# A minibinder on the strand surface of a single-stranded DNA-binding protein

The binder covered a stretch of β-strands and adjoining loops on the single-stranded DNA-binding protein from Brachybacterium, a surface that mixes aromatic side chains with small polar and charged ones. All structures and binding outcomes described here were computed, and none was measured in a laboratory.

Target sequence: MKDATVITIRGNLTEDPQPKTQGNGAKLRVAVTDSYFDRESQTWKDLRSEFYTVFTGPALGANVLSSVRKGNPVVVTGRLSTNTWQDDAGTDRTDLQINADSVAVDLVWGSATYKGRLRLDTIPEHDPSTGEVLTPGEEEVTIPEEAVAVA

Starting binder sequence, 64 residues: HVTEEDVEEFSPKEMAEFLLQYLFNEYPDMSGEDGIEKKNSILRKYSGDLDGFREFIKSLARRQ

Folding the sequences together gives this model.
């Protein structure tokens, strides 16, 4: 079994996510930016960015395509690979690629509302002391959104 | 929500990250590369003036 290099990055989408041109899933372009302030010189140094191409599978891809946009901060975990080729000018090019296991919205600068496939915003009434779900069954439950909100 | 009080506690790196996020939020038509370059241009303007940079970042937080 071949081991993979697992990586986690924090960055910003440089464009809206796109469906993959081949296969199912999404393609993201993520910039990881370093901004280093050198206290001795009182200047900003190493103002560089690393760009990653992130690929997902179909289910994660559908969620990504409906959840995030250009500029949004994300955290991506997956398996790193490099794609190296020579361009028309004869210059070696390298693309850092991640096959994502997870894509998360980074909440450091903003907020989000989770919308799960099980419609978590329709949680049945429950006993707050035990967490047990109170009847009735899901088919009979039309819980208003306020019943999901916790004060 | 980032407040001016939060910015008082920010490292230089955190202020730079906040700046980039602010630019993307307020200028959605700007390309990702243009946003990064704009952030870098602003950072260079405040070299030697970290206190001025913090006051600028506080002004951005106030506008949110």

In the starting model, the binder's N-terminal region and helix 2 lay against target Trp109, with helix 2 also reaching Asn12 and Trp44. Helix 3 crossed target Thr33, Phe51 and Leu47, and the following loop and helix 4 met Phe37 and Gln42 to Trp44. Each variant was built on the working design, meaning the best one so far, and compared with it. Substitutions always refer to the binder.

## The faces opposite target Trp109 and Trp44

The first variant combined p.Glu14Asp and p.Glu17Ala in helix 2 with p.Phe53Arg in helix 4. Versus the starting design, it was predicted to bind far worse. Binder Glu17 had formed a salt bridge with target Arg10 and rested on Trp109, which Glu14 only grazed, while Phe53 had packed against target Trp44. The variant had no reliable pose. Replacing an aromatic packing residue with a charged one may have been costly, but the three effects could not be separated.

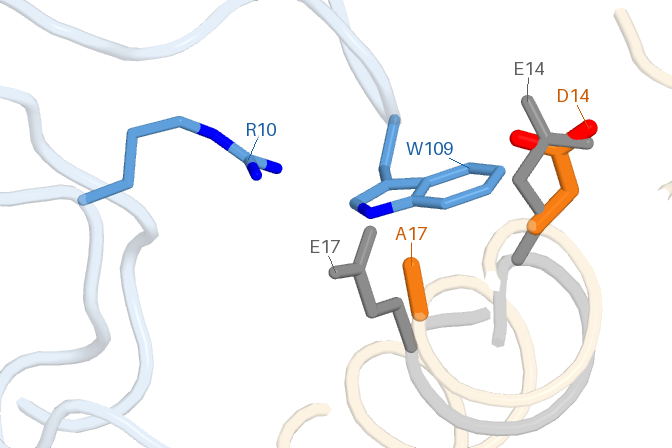
The p.Glu17Ala and p.Glu14Asp substitutions laid onto the earlier design's pose near target Arg10 and Trp109, with old side chains gray, new ones orange and target residues blue. Throughout, dashed lines are the polar contacts of just the one model drawn; the description keeps to bonds found in a majority of the models.

The combination of p.Glu17Asp, p.Phe18Tyr and p.Leu50Ser hurt predicted binding severely. It shortened the acid facing target Arg10, added a hydroxyl to the ring on Trp109, and put a small polar residue where helix 4 had covered Phe37. Again the binder could not be placed with confidence, so weakened hydrophobic packing was only a possible explanation.

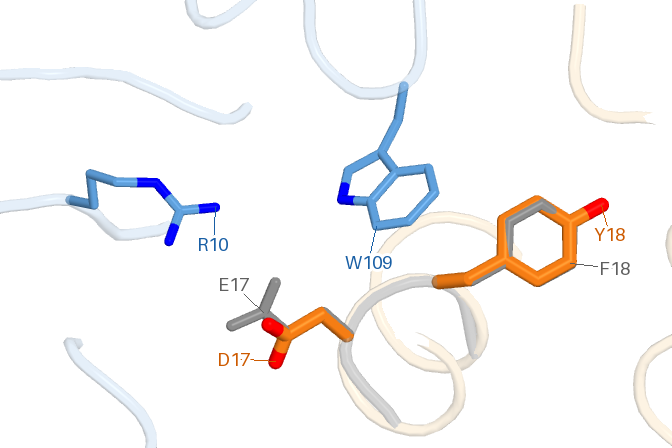
The p.Glu17Asp and p.Phe18Tyr substitutions laid onto the earlier design's pose beside target Arg10 and Trp109.

With p.Ser47Ala, in the loop after helix 3, the complex was likely looser than with the starting design. Serine had packed against target Thr43, whereas alanine only brushed Thr43 and Gln42. Binder Pro12 also lost contact with target Arg39, Leu43 with Leu47, and Gln21 its hydrogen bond to Asn12. A polar group at this position may have helped seat the loop.

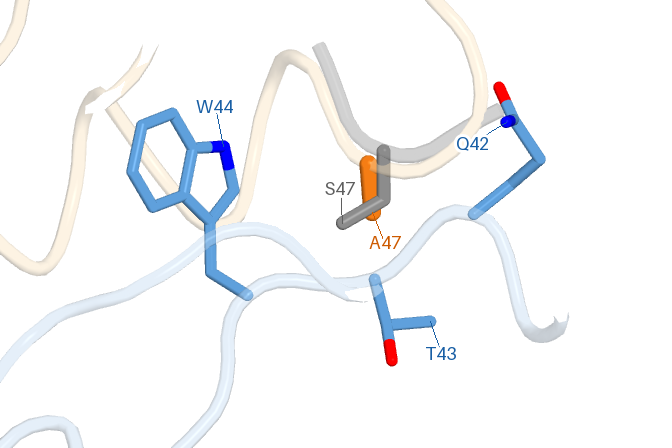
The p.Ser47Ala substitution beside target Gln42, Thr43 and Trp44.

If tested, p.Phe18Leu in helix 2 was expected to come out behind the starting design. Leucine still packed on target Trp109, and binder Glu14, Leu20 and Phe24 picked up contacts, but the bond from Gln21 to target Asn12 disappeared. The flat phenyl ring probably suited the tryptophan better than a branched aliphatic chain did.

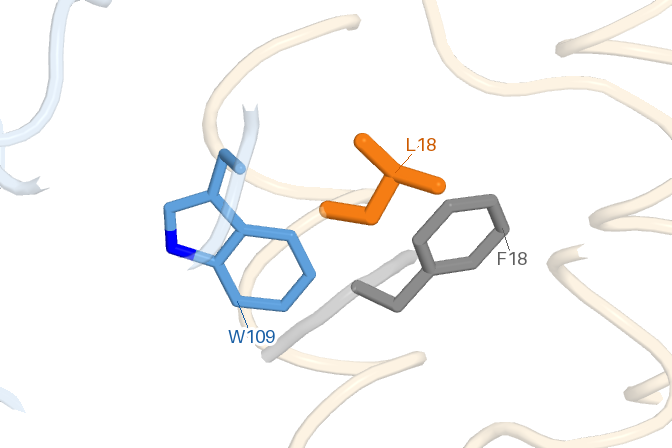
The p.Phe18Leu substitution against target Trp109.

## Helix 3 and its adjoining loops

Modelled engagement of the target intensified with p.Ile36Pro, which became the working design. Isoleucine in helix 3 had packed on target Thr33 and Phe51, and proline kept both while adding Ser49. Its compact ring may have fitted closer to the strands. Proline is also usually easiest to accommodate toward the start of a helix, as here, where its rigidity could have steadied the backbone.

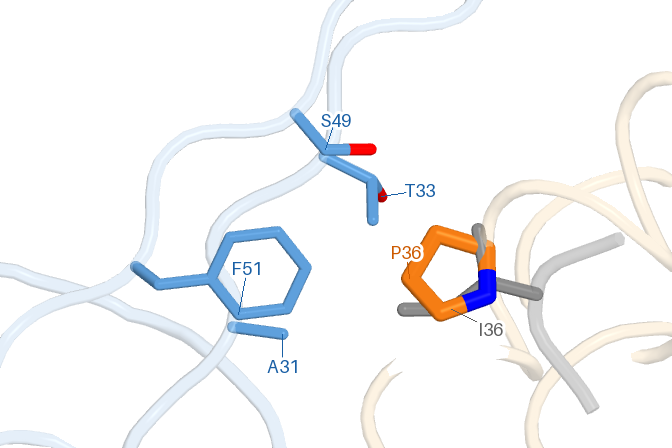
The p.Ile36Pro substitution among target Ala31, Thr33, Ser49 and Phe51.

When the binder took on p.Leu20Phe, p.Arg44Lys and p.Ser47Ala together, its predicted engagement was greatly impaired. Phenylalanine in helix 2 packed on target Asn12 and Thr33, which leucine had scarcely reached, and Lys44 kept the arginine's contact with target Leu47. Ala47 gave up the packing on Thr43. That substitution had already been unfavorable alone, but the contacts did not explain the size of this loss.

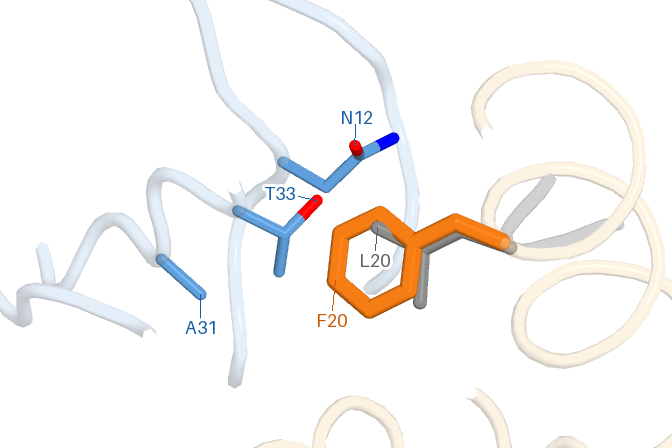
The p.Leu20Phe substitution near target Asn12, Ala31 and Thr33.

Versus the working design, p.Ser47Asn was predicted to bind better, and it was carried forward alongside Pro36. Asparagine retained the packing on target Thr43 and added a hydrogen bond to the backbone of Trp44. The order of alanine, serine and asparagine suggested that this loop position benefited from a polar side chain long enough to reach the edge of the target strand.

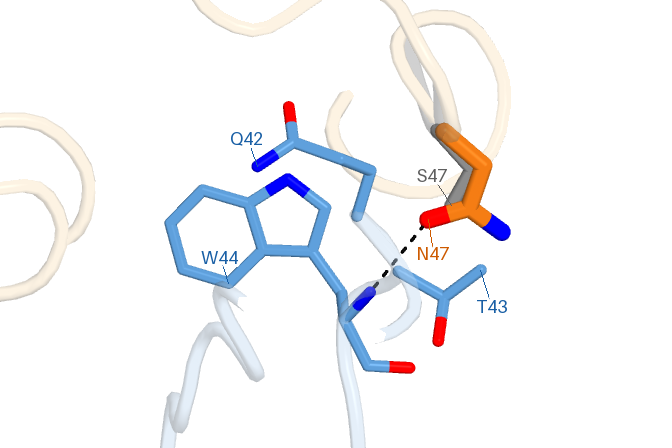
The p.Ser47Asn substitution beside target Gln42, Thr43 and Trp44.

The joint change of p.Pro12Gly, p.Asp29Gly and p.Leu43His hurt predicted binding badly and left no dependable pose. Binder Pro12 had lain against target Phe37, Arg39 and Trp44, Leu43 had also packed on Trp44, and loop residue Asp29 had only skimmed Lys70. Less nonpolar cover for the tryptophan and the flexibility of two new glycines were both plausible causes.

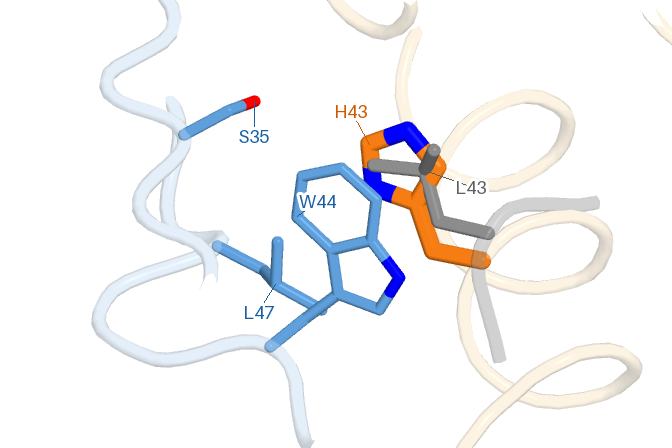
The p.Leu43His substitution near target Ser35, Trp44 and Leu47.

The complex bearing p.Asn40His in helix 3 was likely looser than with the working design. Asparagine had packed only on target Leu47. Histidine kept that contact, reached Thr33 and Arg48, and hydrogen-bonded to the backbone of Asp34. The richer contacts did not account for the decline, although burying a polar ring can carry a cost.

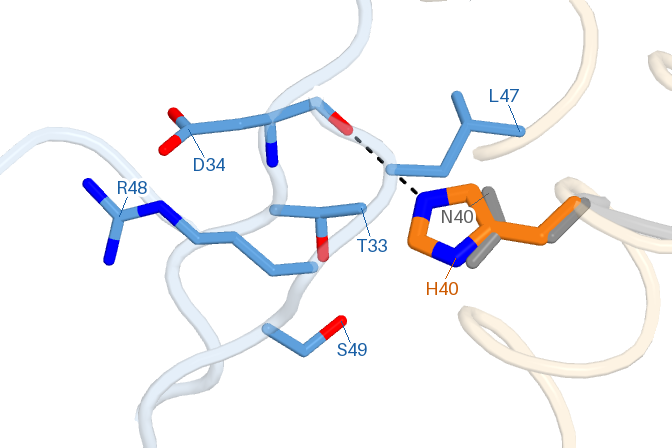
The p.Asn40His substitution among target Thr33, Asp34, Leu47, Arg48 and Ser49.

A variant with p.Glu17Lys, p.Leu43Ile and p.Leu50Trp was expected to fall far behind the working design if tested. It put a positive charge opposite target Arg10, a β-branched residue against Trp44 and a much larger side chain against Phe37. Repulsion or crowding could each have contributed, but no convincing pose emerged to distinguish them.

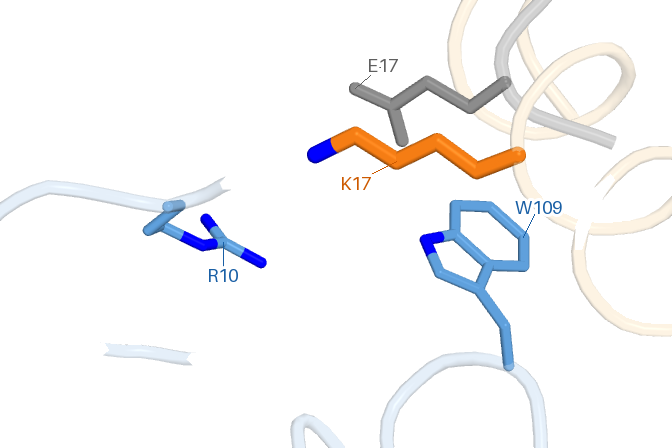
The p.Glu17Lys substitution near target Arg10 and Trp109.

Predicted engagement waned sharply with p.Pro36Ser. In the working design proline packed on target Thr33 and Ser49, whereas serine made only glancing contact with Ala31, Ser49 and Phe51. Farther away, binder Glu17 lost its salt bridge to target Arg10, and Gln21 its hydrogen bonds to Asn12 and the Gly71 backbone. A small polar residue apparently could not keep the binder seated in the same way.

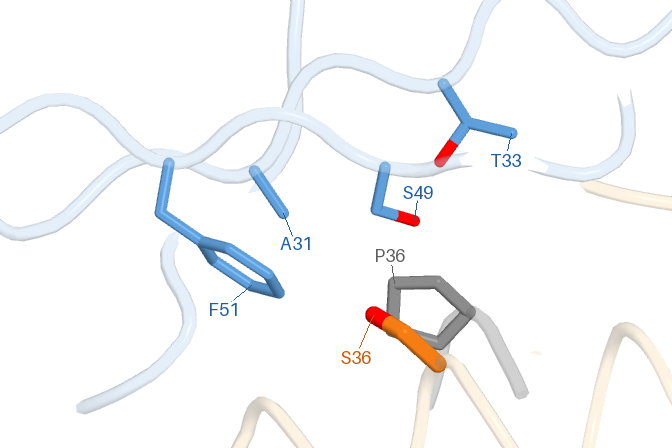
The p.Pro36Ser substitution among target Ala31, Thr33, Ser49 and Phe51.

When the binder took on p.Pro36Val instead, its modelled engagement was impaired, though less severely. Valine packed on target Thr33 and Phe51, much as the original isoleucine had, and missed Ser49. Binder Glu14 and Phe24 gained contacts, but Gln21 lost its hydrogen bonds and Glu33 left target Thr14. Across the residues tried at position 36, nonpolar packing seemed useful, with proline's shape or rigidity adding something more.

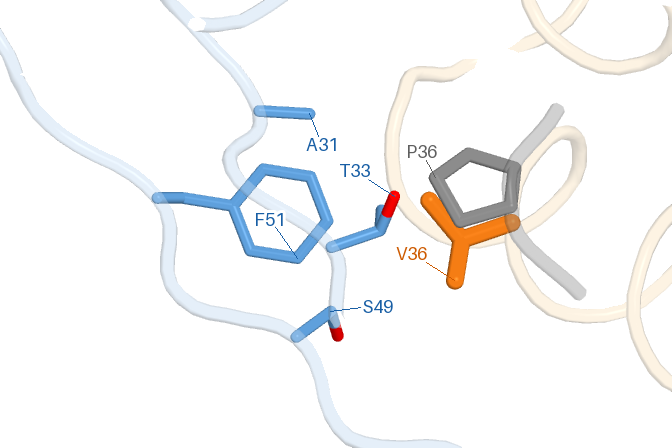
The p.Pro36Val substitution among target Ala31, Thr33, Ser49 and Phe51.

## The Trp44 patch and the neighboring strands

Versus the working design, the variant carrying p.Pro12Tyr, p.Gly32Thr and p.Lys39Phe was predicted to bind far worse. Tyrosine replaced the compact proline on target Phe37, Arg39 and Trp44. In helix 3, threonine added bulk close to target Thr14 and Lys70, and phenylalanine removed the group that had hydrogen-bonded to Ser35. With the binder's placement uncertain, none could be singled out.

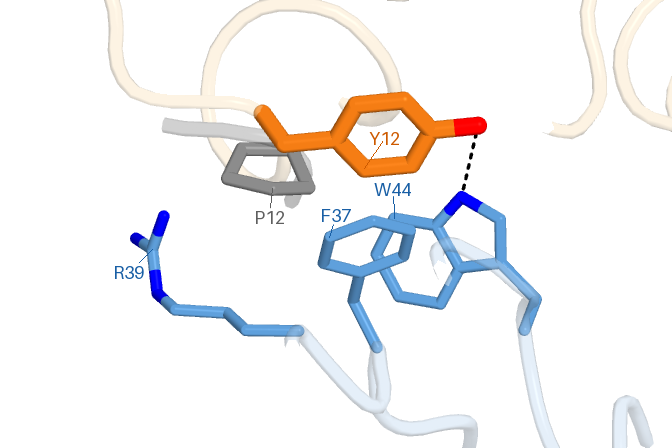
The p.Pro12Tyr substitution near target Phe37, Arg39 and Trp44.

On its own, the p.Leu43Tyr change hurt predicted binding heavily. Tyrosine kept the leucine's packing on target Trp44 and also reached Leu47. However, binder Glu33 lost its contact with target Thr14 and its salt bridge to Arg29, and Gln21 lost its bond to the Gly71 backbone. The larger ring may have shifted helix 3, disturbing the other end of the interface.

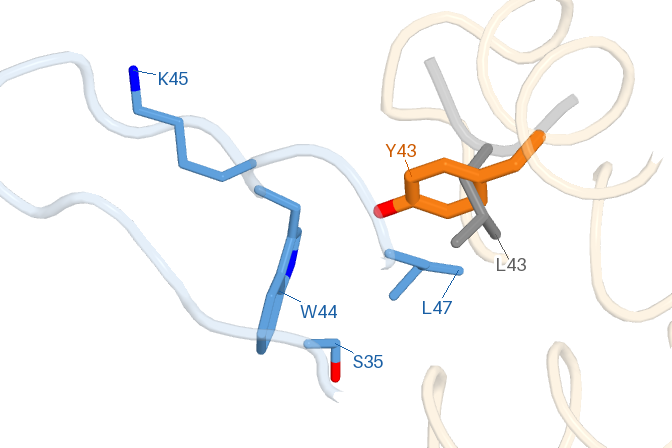
The p.Leu43Tyr substitution near target Ser35, Trp44, Lys45 and Leu47.

With p.Glu17Asp, p.Gly35Ile and p.Asn40His together, the complex was likely tighter, and all three entered the working design. Asp17 gave up the salt bridge to target Arg10 and hardly reached Trp109. Ile35, like the glycine before it, had no consistent target contact. His40 again spanned target Thr33, Leu47 and Arg48 and bonded to the Asp34 backbone. Elsewhere, binder Leu20 gained packing on target Thr33, Pro36 regained Phe51, and Gly32 formed a backbone hydrogen bond with Thr14.

Because His40 alone had been unfavorable, its benefit, if any, depended on its companions. Replacing a glycine may have stiffened helix 3, but no variant isolated that effect. The result also indicated that the Arg10 salt bridge was dispensable in this setting.

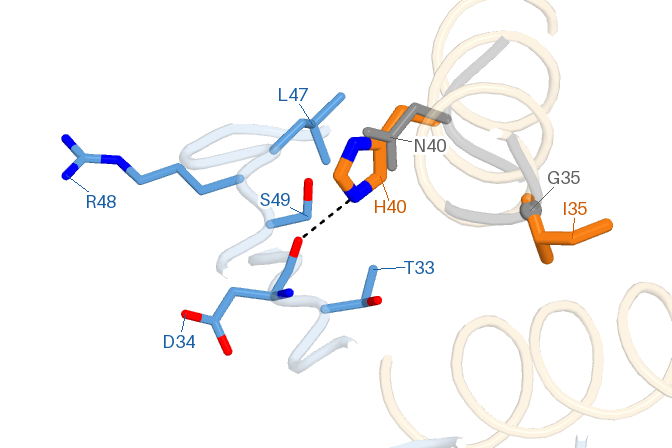
The p.Asn40His and p.Gly35Ile substitutions, shown with target Thr33, Asp34, Leu47, Arg48 and Ser49.

## The margin by target Lys70 and Asn12

If tested, p.Ser31Gly was expected to come out about level with the working design, which was retained. Both residues, in the loop before helix 3, made only marginal contact with target Lys70. Binder Pro12 regained target Arg39, while Gly32 lost its bond to Thr14. The serine side chain seemed to contribute little.

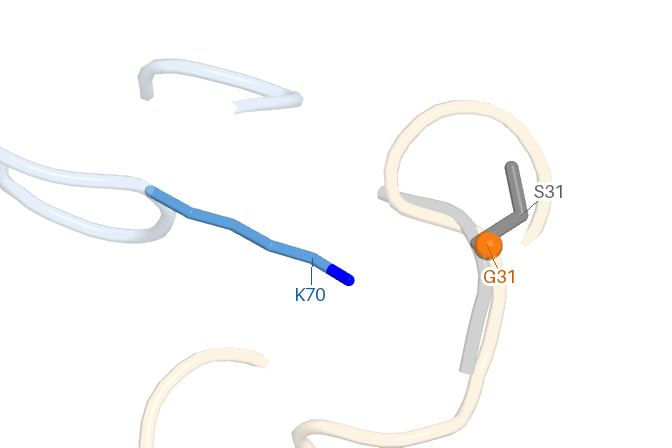
The p.Ser31Gly substitution beside target Lys70.

Predicted engagement persisted essentially unchanged with p.Gln21Asp in helix 2, and it was not adopted. Glutamine had hydrogen-bonded to target Asn12 and the Gly71 backbone and packed on Pro73 and Trp109. The shorter aspartate kept only Trp109, and Pro12 and Gly32 changed as in the preceding variant. The glutamine's bonds thus appeared dispensable, so their loss in earlier variants may have been a symptom of altered seating more than a cause of weaker predicted binding.

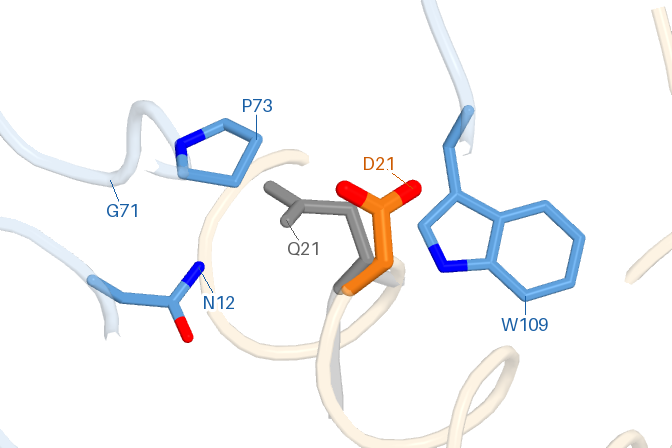
The p.Gln21Asp substitution near target Asn12, Gly71, Pro73 and Trp109.

When the binder took on p.Gln21Arg, p.Glu33Asp and p.His40Trp, its computed engagement was greatly impaired. Arg21 kept only the contact with target Trp109, and Asp33 held the Arg29 salt bridge and Phe51 packing but lost Thr14. Trp40 left the histidine's site and its Asp34 backbone bond to lie against target Trp44, Lys45 and Asp46. Binder Arg44 lost target Leu47 and Gly32 lost Thr14, although Lys39 gained a bond to Thr33. The indole may have been too large for the site, but it was not tried alone.

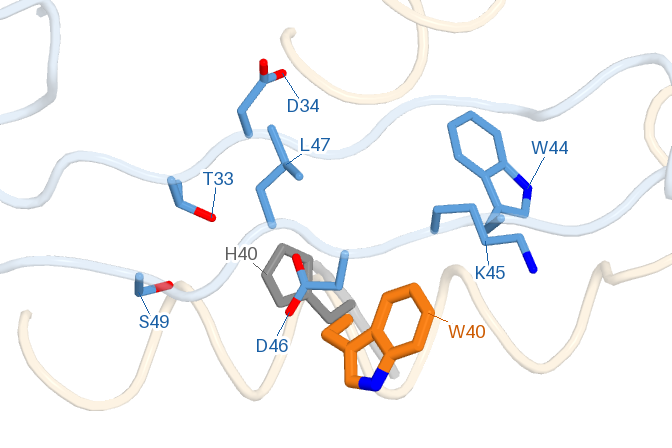
The p.His40Trp substitution among target Thr33, Asp34, Trp44, Lys45, Asp46, Leu47 and Ser49.

## The interface as a whole

The best design overall carried p.Glu17Asp, p.Gly35Ile, p.Ile36Pro, p.Asn40His and p.Ser47Asn. It was predicted to bind far better than the starting design, and its interface was modelled with confidence.

Final binder sequence: HVTEEDVEEFSPKEMADFLLQYLFNEYPDMSGEDIPEKKHSILRKYNGDLDGFREFIKSLARRQ

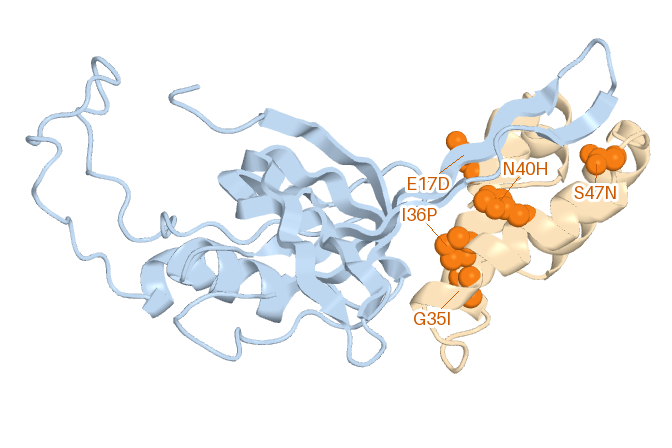
The whole final complex, with the target pale blue, the binder pale orange and side chains that differ from the start as orange spheres.

The predictions favored nonpolar cover for the target's exposed aromatic residues. Binder Val2, Phe10 and Phe18 lay on target Trp109, with phenylalanine preferred to leucine at 18. Pro12, Ala16, Leu43 and Phe53 surrounded target Trp44, and Pro12 and Leu50 covered Phe37. Tyrosine at 43 was strongly disfavored. Every variant altering 12, 50 or 53 also fared poorly, though always with other substitutions present.

Along the strands, the clearest preferences were proline at binder position 36, over target Thr33, Ser49 and Phe51, and asparagine at 47, reaching the Trp44 backbone. Serine or valine at 36 and alanine at 47 were predicted to weaken binding. Histidine at 40 was favored only together with Asp17 and Ile35. The final model also retained the salt bridge from binder Glu33 to target Arg29, the bond from Lys39 to Ser35, and backbone bonds from the binder's loops to Lys70 and Gln42.

Binder positions 21 and 31 tolerated aspartate and glycine, respectively, and the salt bridge to target Arg10 could be given up. Overall, the predictions favored compact, close-fitting side chains and a polar group able to reach the strand backbone, and cautioned against adding bulk merely to gain contacts.